# Fitting a minibinder to a Na+/H+ antiporter subunit

A histidine sat on one of the target's strands, offering a hydrogen-bonding ring amid methionine, valine and isoleucine side chains. The target was a Na+/H+ ion antiporter subunit from Pseudobacteriovorax antillogorgiicola, and its partner was an 83-residue minibinder with three helices and a short strand.

Target sequence: MSMINKPWLLTKFIGIYCADLFYSACKIAWDVATIRDHSSPGIVKVPLEKQSDPEVTLLANLITFSPGTMVVDLAPDKSFALVHFMFIDTPDEAIATIKTLESRILELLR

Starting binder: DEEKEKLIKAIIDDFKAIKEAKKKARENPDDPDDYEYYPSNPKSFSIIQLLKLYLSIGATDYESLIAAIKIFDAIIDFVLEAQ

A model of the two together, with the target as the first chain:
């Protein structure tokens, strides 16, 4: 029974992640092409849920692979990550973006 | 030329911001005010992200991820000491 939900969850995960990736890439390409500084860059400390080593590794790599975001540090106890953003409207929105991805990863892998 | 100097300065400033953010976050791990905004230069961001991504290509497990972060830190420290 639970294995029926896993293919659906994986499909949703891939679809949503790819859509977010395209949006981020288009936003960066537009900013570069216009030679205008629309960015509000910054580094945000994002508190993490308790995660296993594979879970946090996937999260960090997906953040860093996504244009306009990267993980620059991870706490030794995995309690938080520092995420460098190219575009921040508010710190709360930036944290929510990462927490949403974390939630999807935990849903997929657990 | 003048554009190269601006880019190098932007990279240096971003490395300083990253190092300061790492220092502050590790000093106050549970402080709600620790998710502070640290400004950086967007022109340098893509170069720095490419460097981080290159170091992370082989990071398929947790130990490799931590090693890549440590290498990134060492690169930052080396560049800042050269100033």
């Amino acid at each position: 029974m639970s294995m029926i939900n896993k293919p659906w969850l994986l499909t949703k995960f891939i679809g949503i992640y790819c859509a977010d990736l395209f949006y981020s890439a288009c936003k960066i390409a537009w900013d570069v092409a216009t030679i205008r500084d629309h960015s509000s860059p910054g580094i945000v400390k994002v508190p993490l849920e308790k995660q296993s080593d594979p879970e946090v590794t996937l999260l960090a790599n997906l953040i860093t692979f996504s244009p306009g975001t990267m993980v620059v540090d991870l706490a030794p106890d995995k309690s938080f990550a520092l995420v460098h953003f190219m575009f921040i409207d508010t710190p709360d929105e930036a944290i929510a973006t990462i927490k949403t991805l974390e939630s999807r990863i935990l849903e997929l892998l657990r | 030329d003048e554009e190269k100097e601006k880019l190098i300065k932007a990279i240096i400033d971003d490395f300083k911001a990253i190092k300061e953010a790492k220092k502050k976050a590790r000093e106050n791990p549970d402080d709600p005010d620790d998710y502070e905004y640290y400004p950086s230069n967007p022109k340098s961001f893509s170069i720095i992200q490419l460097l981080k991504l290159y170091l992370s290509i082989g990071a398929t497990d947790y130990e490799s991820l931590i090693a890549a972060i440590k290498i990134f830190d060492a690169i930052i420290d080396f560049v800042l000491e050269a100033q």

The binder's first helix lay across target Ile43, Val72 and that histidine, His84, while its strand ran beside target residues 40 to 44. Its second helix covered target Met70 and the preceding loop, and its third reached target Thr57 and Asp73.

The structures and effects on binding described here were predicted, not measured, and are best taken as plausible estimates. Each variant was made from the working design, the best binder up to that point, and compared with it.

## 1. I18V, E36V and K52L

Together, I18V, E36V and K52L left the modelled interaction about as strong as before. The shorter Val18 in the first helix lost target His84, while Val36 in the strand formed a backbone hydrogen bond with target Ile43. In the second helix, Leu52 kept target Thr64 and added Met70. Gains and losses may have cancelled, and the starting binder remained the working design.

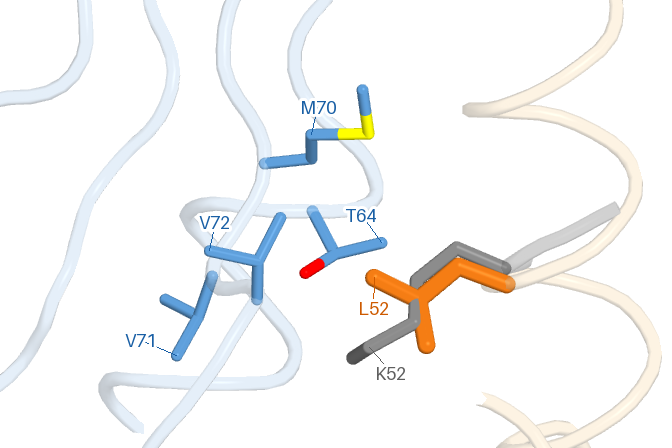
K52L beside target Thr64, Met70, Val71 and Val72, with the old side chain gray, the new one orange and target residues blue. Dashes in these pictures mark polar contacts in a single prediction; the text counts only contacts that most of the models share.

## 2. D14K, K22F and Y62I

The combination of D14K, K22F and Y62I was predicted to weaken binding greatly and was dropped. In the first helix, Asp14 had hydrogen-bonded to target His84, and Lys22 had rested against target Asp73 and Leu82. Tyr62 in the third helix had met target Asp53, Val56 and Lys78. The variant could not be placed reliably, so its contacts offered no explanation.

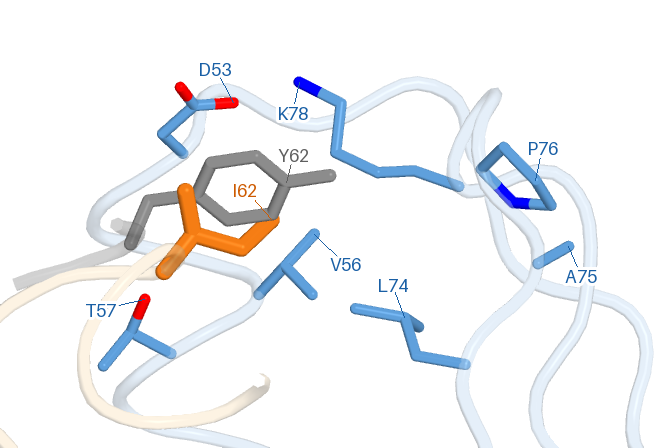
Y62I among target Asp53, Val56, Thr57 and Lys78.

## 3. A25E

A25E made no appreciable difference to predicted binding and was not kept. Ala25 in the first helix had touched target Phe80 and Leu82. Glutamate retained the former and made a salt bridge to target Lys45, but the backbone of binder Asn28 lost its bond to that lysine. The charge pair perhaps only repaid what was lost.

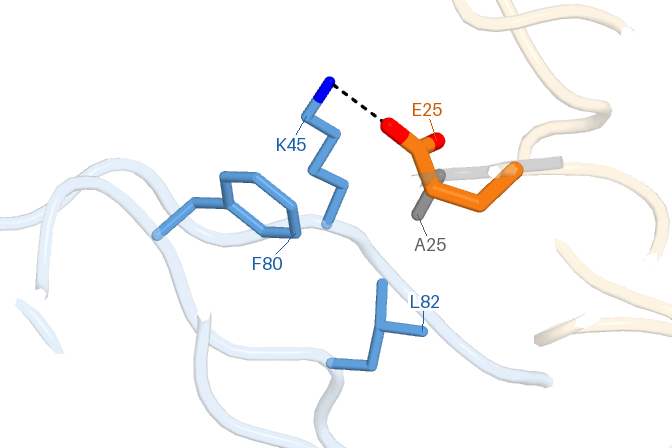
A25E with target Lys45, Phe80 and Leu82.

## 4. I48Y

With I48Y, the modelled interaction got weaker. Ile48 in the second helix had leaned on target Met70, and tyrosine reached His84 as well. However, binder Phe45 lost target Thr69, and binder Gln49 lost its bond to the backbone of target Gly68. The larger ring probably disturbed its neighbours, and isoleucine stayed.

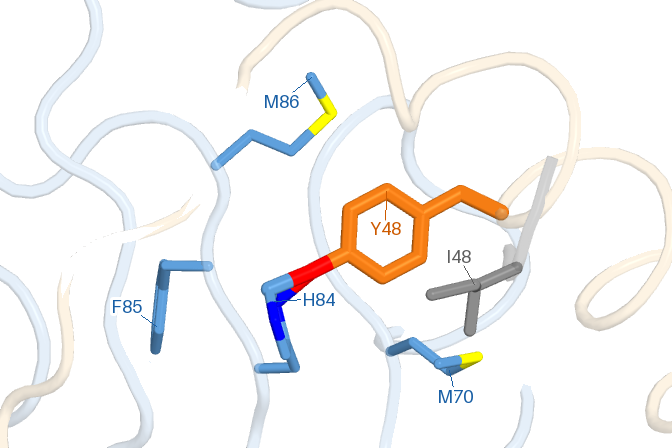
I48Y near target Met70, His84, Phe85 and Met86.

## 5. S56N

S56N was predicted to strengthen binding and entered the working design. Ser56 in the second helix had only grazed target Asn61, whereas asparagine hydrogen-bonded to it. An amide reaches farther than a serine hydroxyl and can both donate and accept, which plausibly explained the gain. Elsewhere, binder Pro42 picked up target Val32, and binder Gln49 slipped off target Met70.

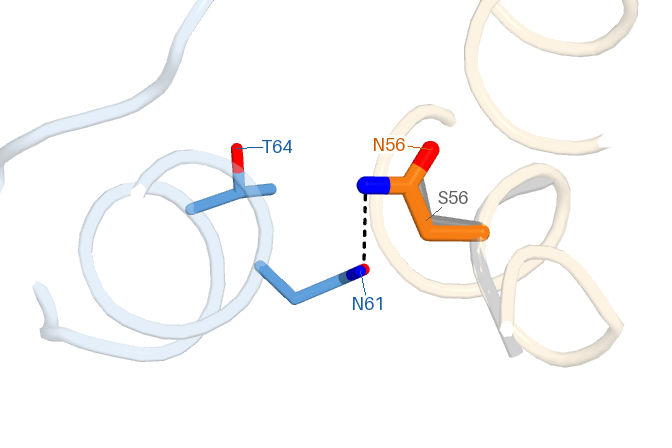
S56N beside target Asn61 and Thr64.

## 6. I18T, Y35R, Q49H and D61G

Predicted binding diminished sharply with I18T, Y35R, Q49H and D61G, and none was retained. Gln49 in the second helix had bonded to the target backbone at Thr64, Ser66, Gly68 and Thr69. Histidine kept only the Thr69 bond, though it added one to target His84.

In the strand, Arg35 traded tyrosine's packing on target Val44 and Pro91 for a salt bridge to Asp92 and contact with Ile95. Thr18 lost target His84, and loop position 61 remained peripheral. The broken glutamine network was a likely contributor, although it was not tested alone.

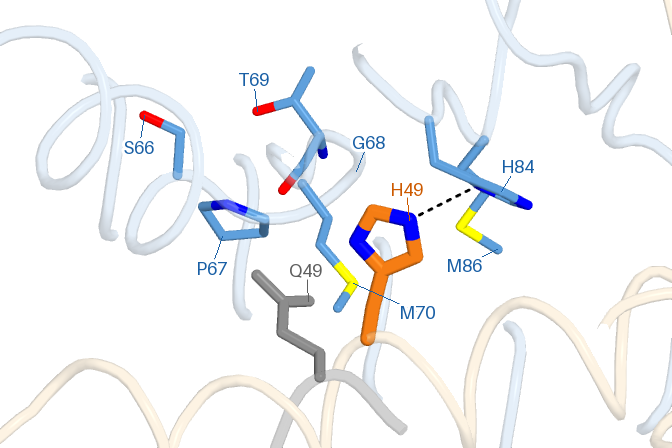
Q49H with target residues Ser66 to Met70, His84 and Met86.

## 7. D14W, R26K, Y35R and L53W

The variant carrying D14W, R26K, Y35R and L53W was predicted to weaken binding and was set aside. Trp14 still bonded to target His84 and added Met70, but Lys26 in the first helix lost arginine's salt bridge to target Asp73 despite having the same charge. Arg35 gave up target Val44, and Trp53 in the second helix gave up target Thr64. Any of these losses could have mattered.

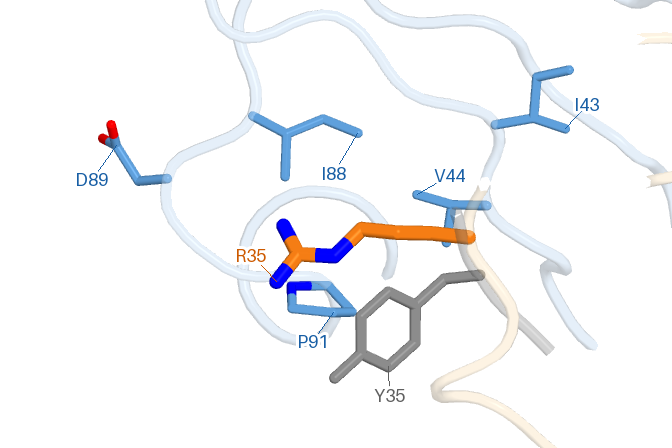
Y35R near target Ile43, Val44, Ile88 and Pro91.

## 8. K22H, Y35M and Y38H

After K22H, Y35M and Y38H, the modelled interaction was weaker, so the working design stood. His22 exchanged a salt bridge with target Asp73 for a bond to the backbone of target Val72. Met35 scarcely reached target Val44, where the broad tyrosine ring had packed. Loop residue Tyr38 had engaged target Pro41, Gly42, Ile43 and His84, but histidine merely brushed Pro41. The strand and adjoining loop appeared to have loosened.

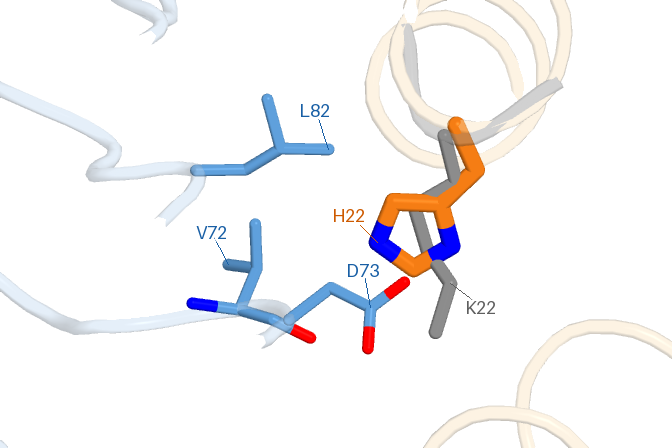
K22H against target Val72, Asp73 and Leu82.

## 9. D34H, Y38S and L65Q

D34H, Y38S and L65Q were predicted to boost binding, and all were carried forward. His34, just before the strand, left target Lys45 for Ile95. Ser38 preserved hydrogen bonds to the target's Pro41 backbone and His84, suggesting that a ring was dispensable there.

In the third helix, Gln65 gave up leucine's contact with target Ala60 and bonded to Asn61, giving that amide another polar partner. Binder Ile66 and Ile69 also settled against target Leu74. The credit could not be divided among the edits.

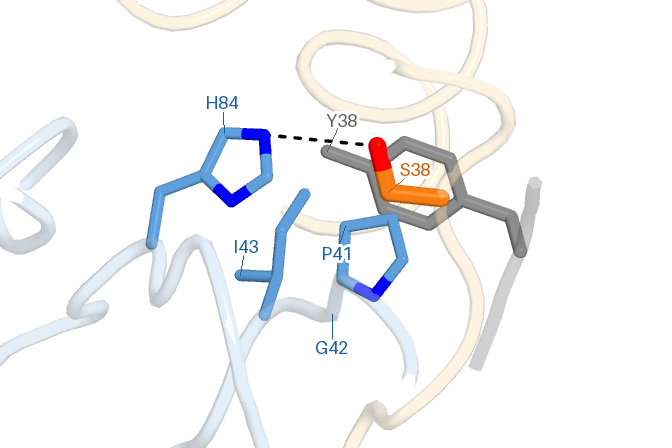
Y38S with target Pro41, Gly42, Ile43 and His84.

## 10. S40K

Predicted binding was essentially unchanged by S40K, so serine remained. The longer lysine in this binder loop lay against target Pro41, which serine had hardly reached, but binder Ser38 lost its hydrogen bond to target His84. It looked like an even exchange.

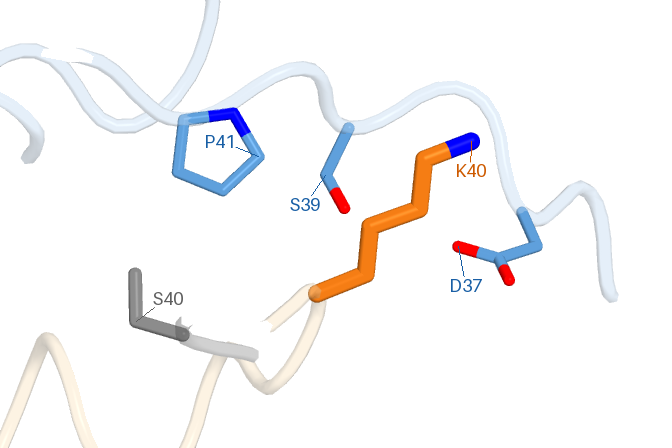
S40K near target Asp37, Ser39 and Pro41, with the old binder laid onto the new pose.

## 11. D14Q, I48N, K52D and T60Q

The modelled interaction got much weaker with D14Q, I48N, K52D and T60Q, which were discarded. Binder Asp14 had engaged target His84, Ile48 had covered target Met70, and Lys52 had bonded to the backbone of target Val71. Loop residue Thr60 had been marginal. No dependable pose emerged, so a penalty for putting polar groups beside the methionine was only a guess.

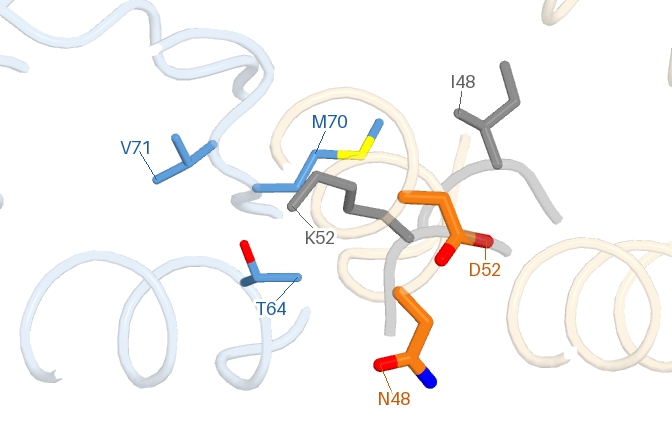
I48N and K52D near target Thr64, Met70 and Val71, with the variant laid onto the earlier design's pose.

## 12. A10G

A10G left predicted binding about where it was and was not adopted. Neither residue at this first-helix position made lasting contact with the target. Glycine generally destabilizes helices, but no such cost was evident here.

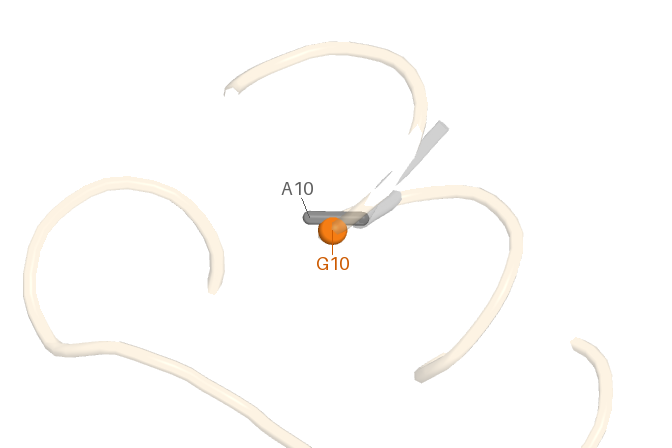
A10G, with no target residue close enough to be drawn.

## 13. E36L, F45L and I66A

Combining E36L, F45L and I66A was predicted to diminish binding, and the variant was dropped. Phe45 in the second helix had spanned target Gly68 to Met70 and His84 to Met86, whereas the smaller leucine reached only Pro41 and Met86. Leu36 touched target Ile88 but lost the backbone bond to Ile43, and Ala66 fell short of target Leu74. Binder Asp14 also let go of target His84, so the cost may have been spread widely.

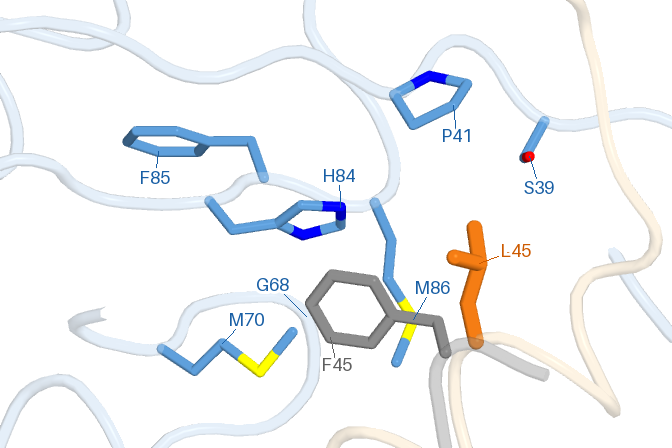
F45L among target Pro41, Gly68, Met70, His84, Phe85 and Met86.

## 14. I18S, E36N, Y37R and F72R

I18S, E36N, Y37R and F72R made the modelled interaction far weaker and were not kept. Ile18 and Phe72 had converged on target Val72 from the binder's first and third helices. In the strand, Glu36 had paired with target Ile43, and Tyr37 had skimmed target Pro41. Serine and arginine would be poor cover for a valine, but the pose was too uncertain to confirm that reading.

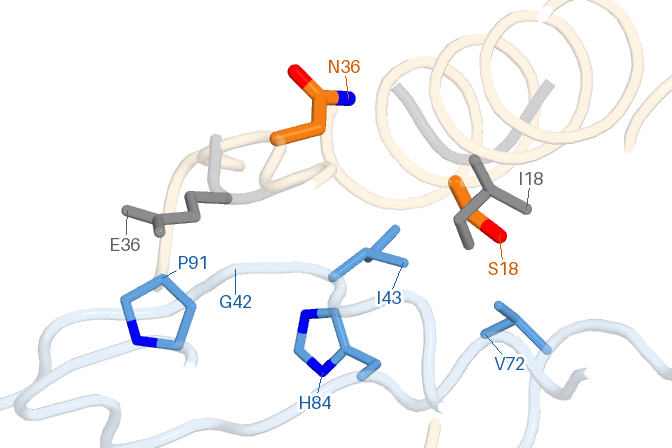
I18S and E36N with target Gly42, Ile43, Val72, His84 and Pro91.

## 15. H34L, E36V, S40K and L53I

With H34L, E36V, S40K and L53I, the modelled interaction got stronger, and this became the working design. Leu34 packed against target Lys45 and restored backbone pairing with it, while Val36, a good strand former, maintained the pairing with target Ile43. Lys40 now formed a salt bridge to target Asp37, and Ile53 touched target Thr64 as well as Phe65.

Binder Ser38 switched its hydrogen bond from target His84 to the Gly42 backbone. Because S40K alone had been neutral, any benefit from it presumably depended on the accompanying edits.

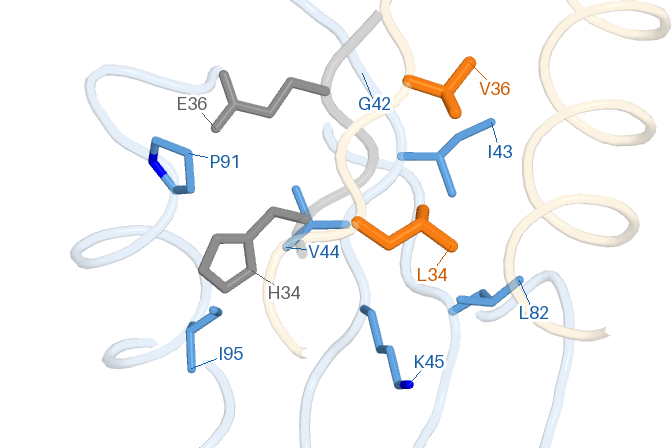
H34L and E36V alongside target Ile43, Val44, Lys45 and Ile95.

## 16. D31Y, F45L and I69L

D31Y, F45L and I69L were predicted to weaken binding and went no further. Tyr31 lost the loop's backbone bond to target Lys45 at that position, while Leu69 in the third helix added target Val72. Leu45 kept target His84 and Met86 and gained Pro41, but lost Gly68, Met70 and Phe85. Binder Asp14 again parted from the histidine, hinting that Phe45 helped organize this region.

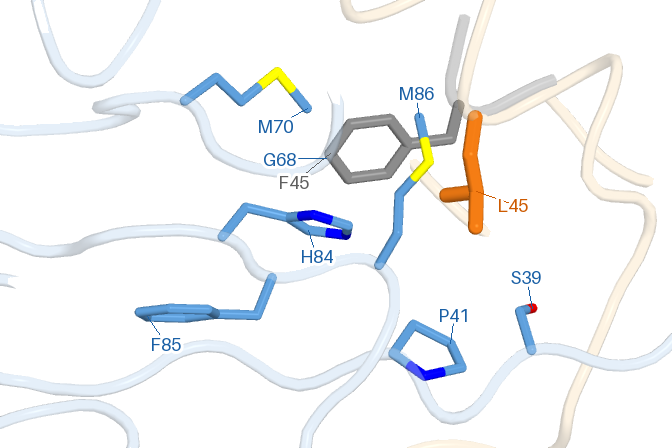
F45L near target Pro41, Met70, His84 and Met86.

## 17. K40L, N56H and T60K

A large drop in predicted binding followed K40L, N56H and T60K, leaving the working design unchanged. Leu40 still touched target Pro41 but had no charge to pair with Asp37. His56 lost asparagine's hydrogen bond to target Asn61 and its contact with Phe65, while position 60 stayed at the margin. The lost polar pairings were plausible causes, though binder Tyr35 also came away from target Gly42 and Val44.

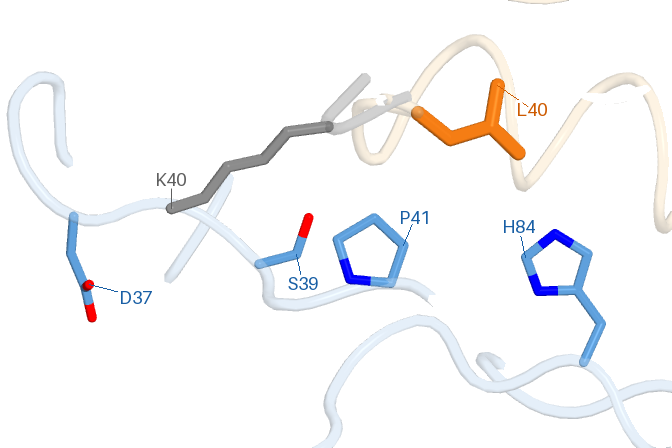
K40L with target Asp37, Ser39, Pro41 and His84.

## 18. F72A

On its own, F72A was predicted to diminish binding severely, so phenylalanine stayed. Its ring had rested on target Val72, which alanine could not reach. Binder Tyr37, Ser38 and Lys40 also lost interactions, including the salt bridge to target Asp37. Such a large effect from a modest contact suggested that the ring also supported the binder's fold or its seating on the target.

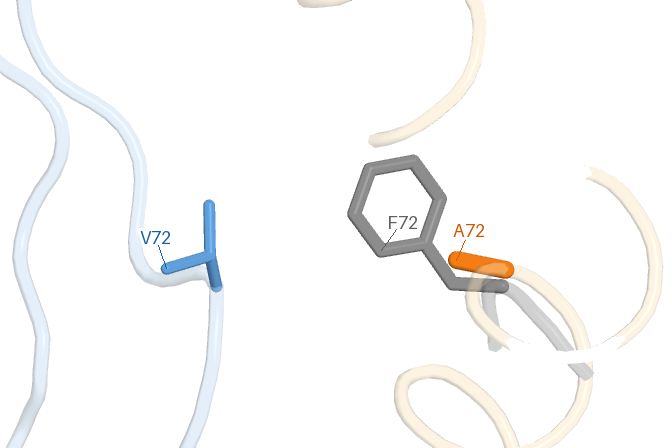
F72A opposite target Val72.

## 19. D31Q, F45L and I48T

The modelled interaction got weaker with D31Q, F45L and I48T, and they were left out. Gln31 preserved the backbone bond to target Lys45, and Thr48 still touched target Met70. Leu45, however, was again confined to target Pro41 and Met86. The missing ring was the likeliest cause, although F45L was never tried alone.

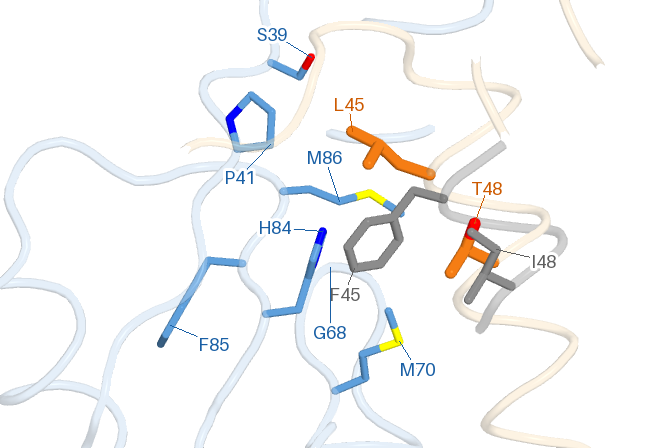
F45L and I48T among target Pro41, Gly68, Met70, His84 and Met86.

## The resulting design and the target's preferences

Variant 15 was the best overall, with a confidently modelled interface and much stronger predicted binding than the starting binder. It differed from the start by D34L, E36V, Y38S, S40K, L53I, S56N and L65Q.

Final binder: DEEKEKLIKAIIDDFKAIKEAKKKARENPDDPDLYVYSPKNPKSFSIIQLLKIYLNIGATDYESQIAAIKIFDAIIDFVLEAQ

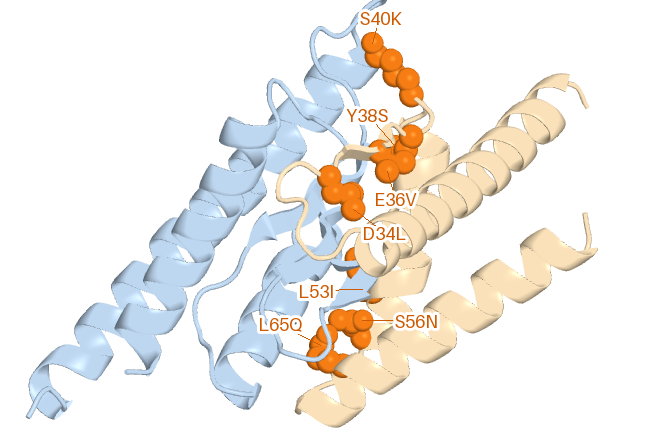
The whole final complex, with the target pale blue, the binder pale orange and side chains that differ from the start as orange spheres.

The predictions favored hydrophobic cover over the target's strands: binder Phe72 and Ile18 on target Val72, binder Phe45 across target Met70 and His84, and a moderately sized Ile48 on the same methionine. Single edits supported the choices at 48 and 72, while the others rested on combined edits.

Around that centre, they favored polar groups with suitable reach. The binder offered amides at 56 and 65 to target Asn61, Gln49 to the target backbone between Thr64 and Thr69, Asp14 to target His84, and Lys40 to target Asp37. Binder Leu34, Val36 and Ser38 paired with the target backbone from Lys45 back to Pro41, while binder Tyr35 and Tyr62 supplied aromatic packing on the flanks.

The predictions argued against removing the rings at binder positions 35, 45 and 72, crowding position 48 with tyrosine, or replacing the amides at 49 and 56 with histidine. An added contact brought no predicted gain in several variants where existing ones slipped, so the favored edits were those that extended the interface while leaving its hydrophobic centre and main hydrogen-bond network in place.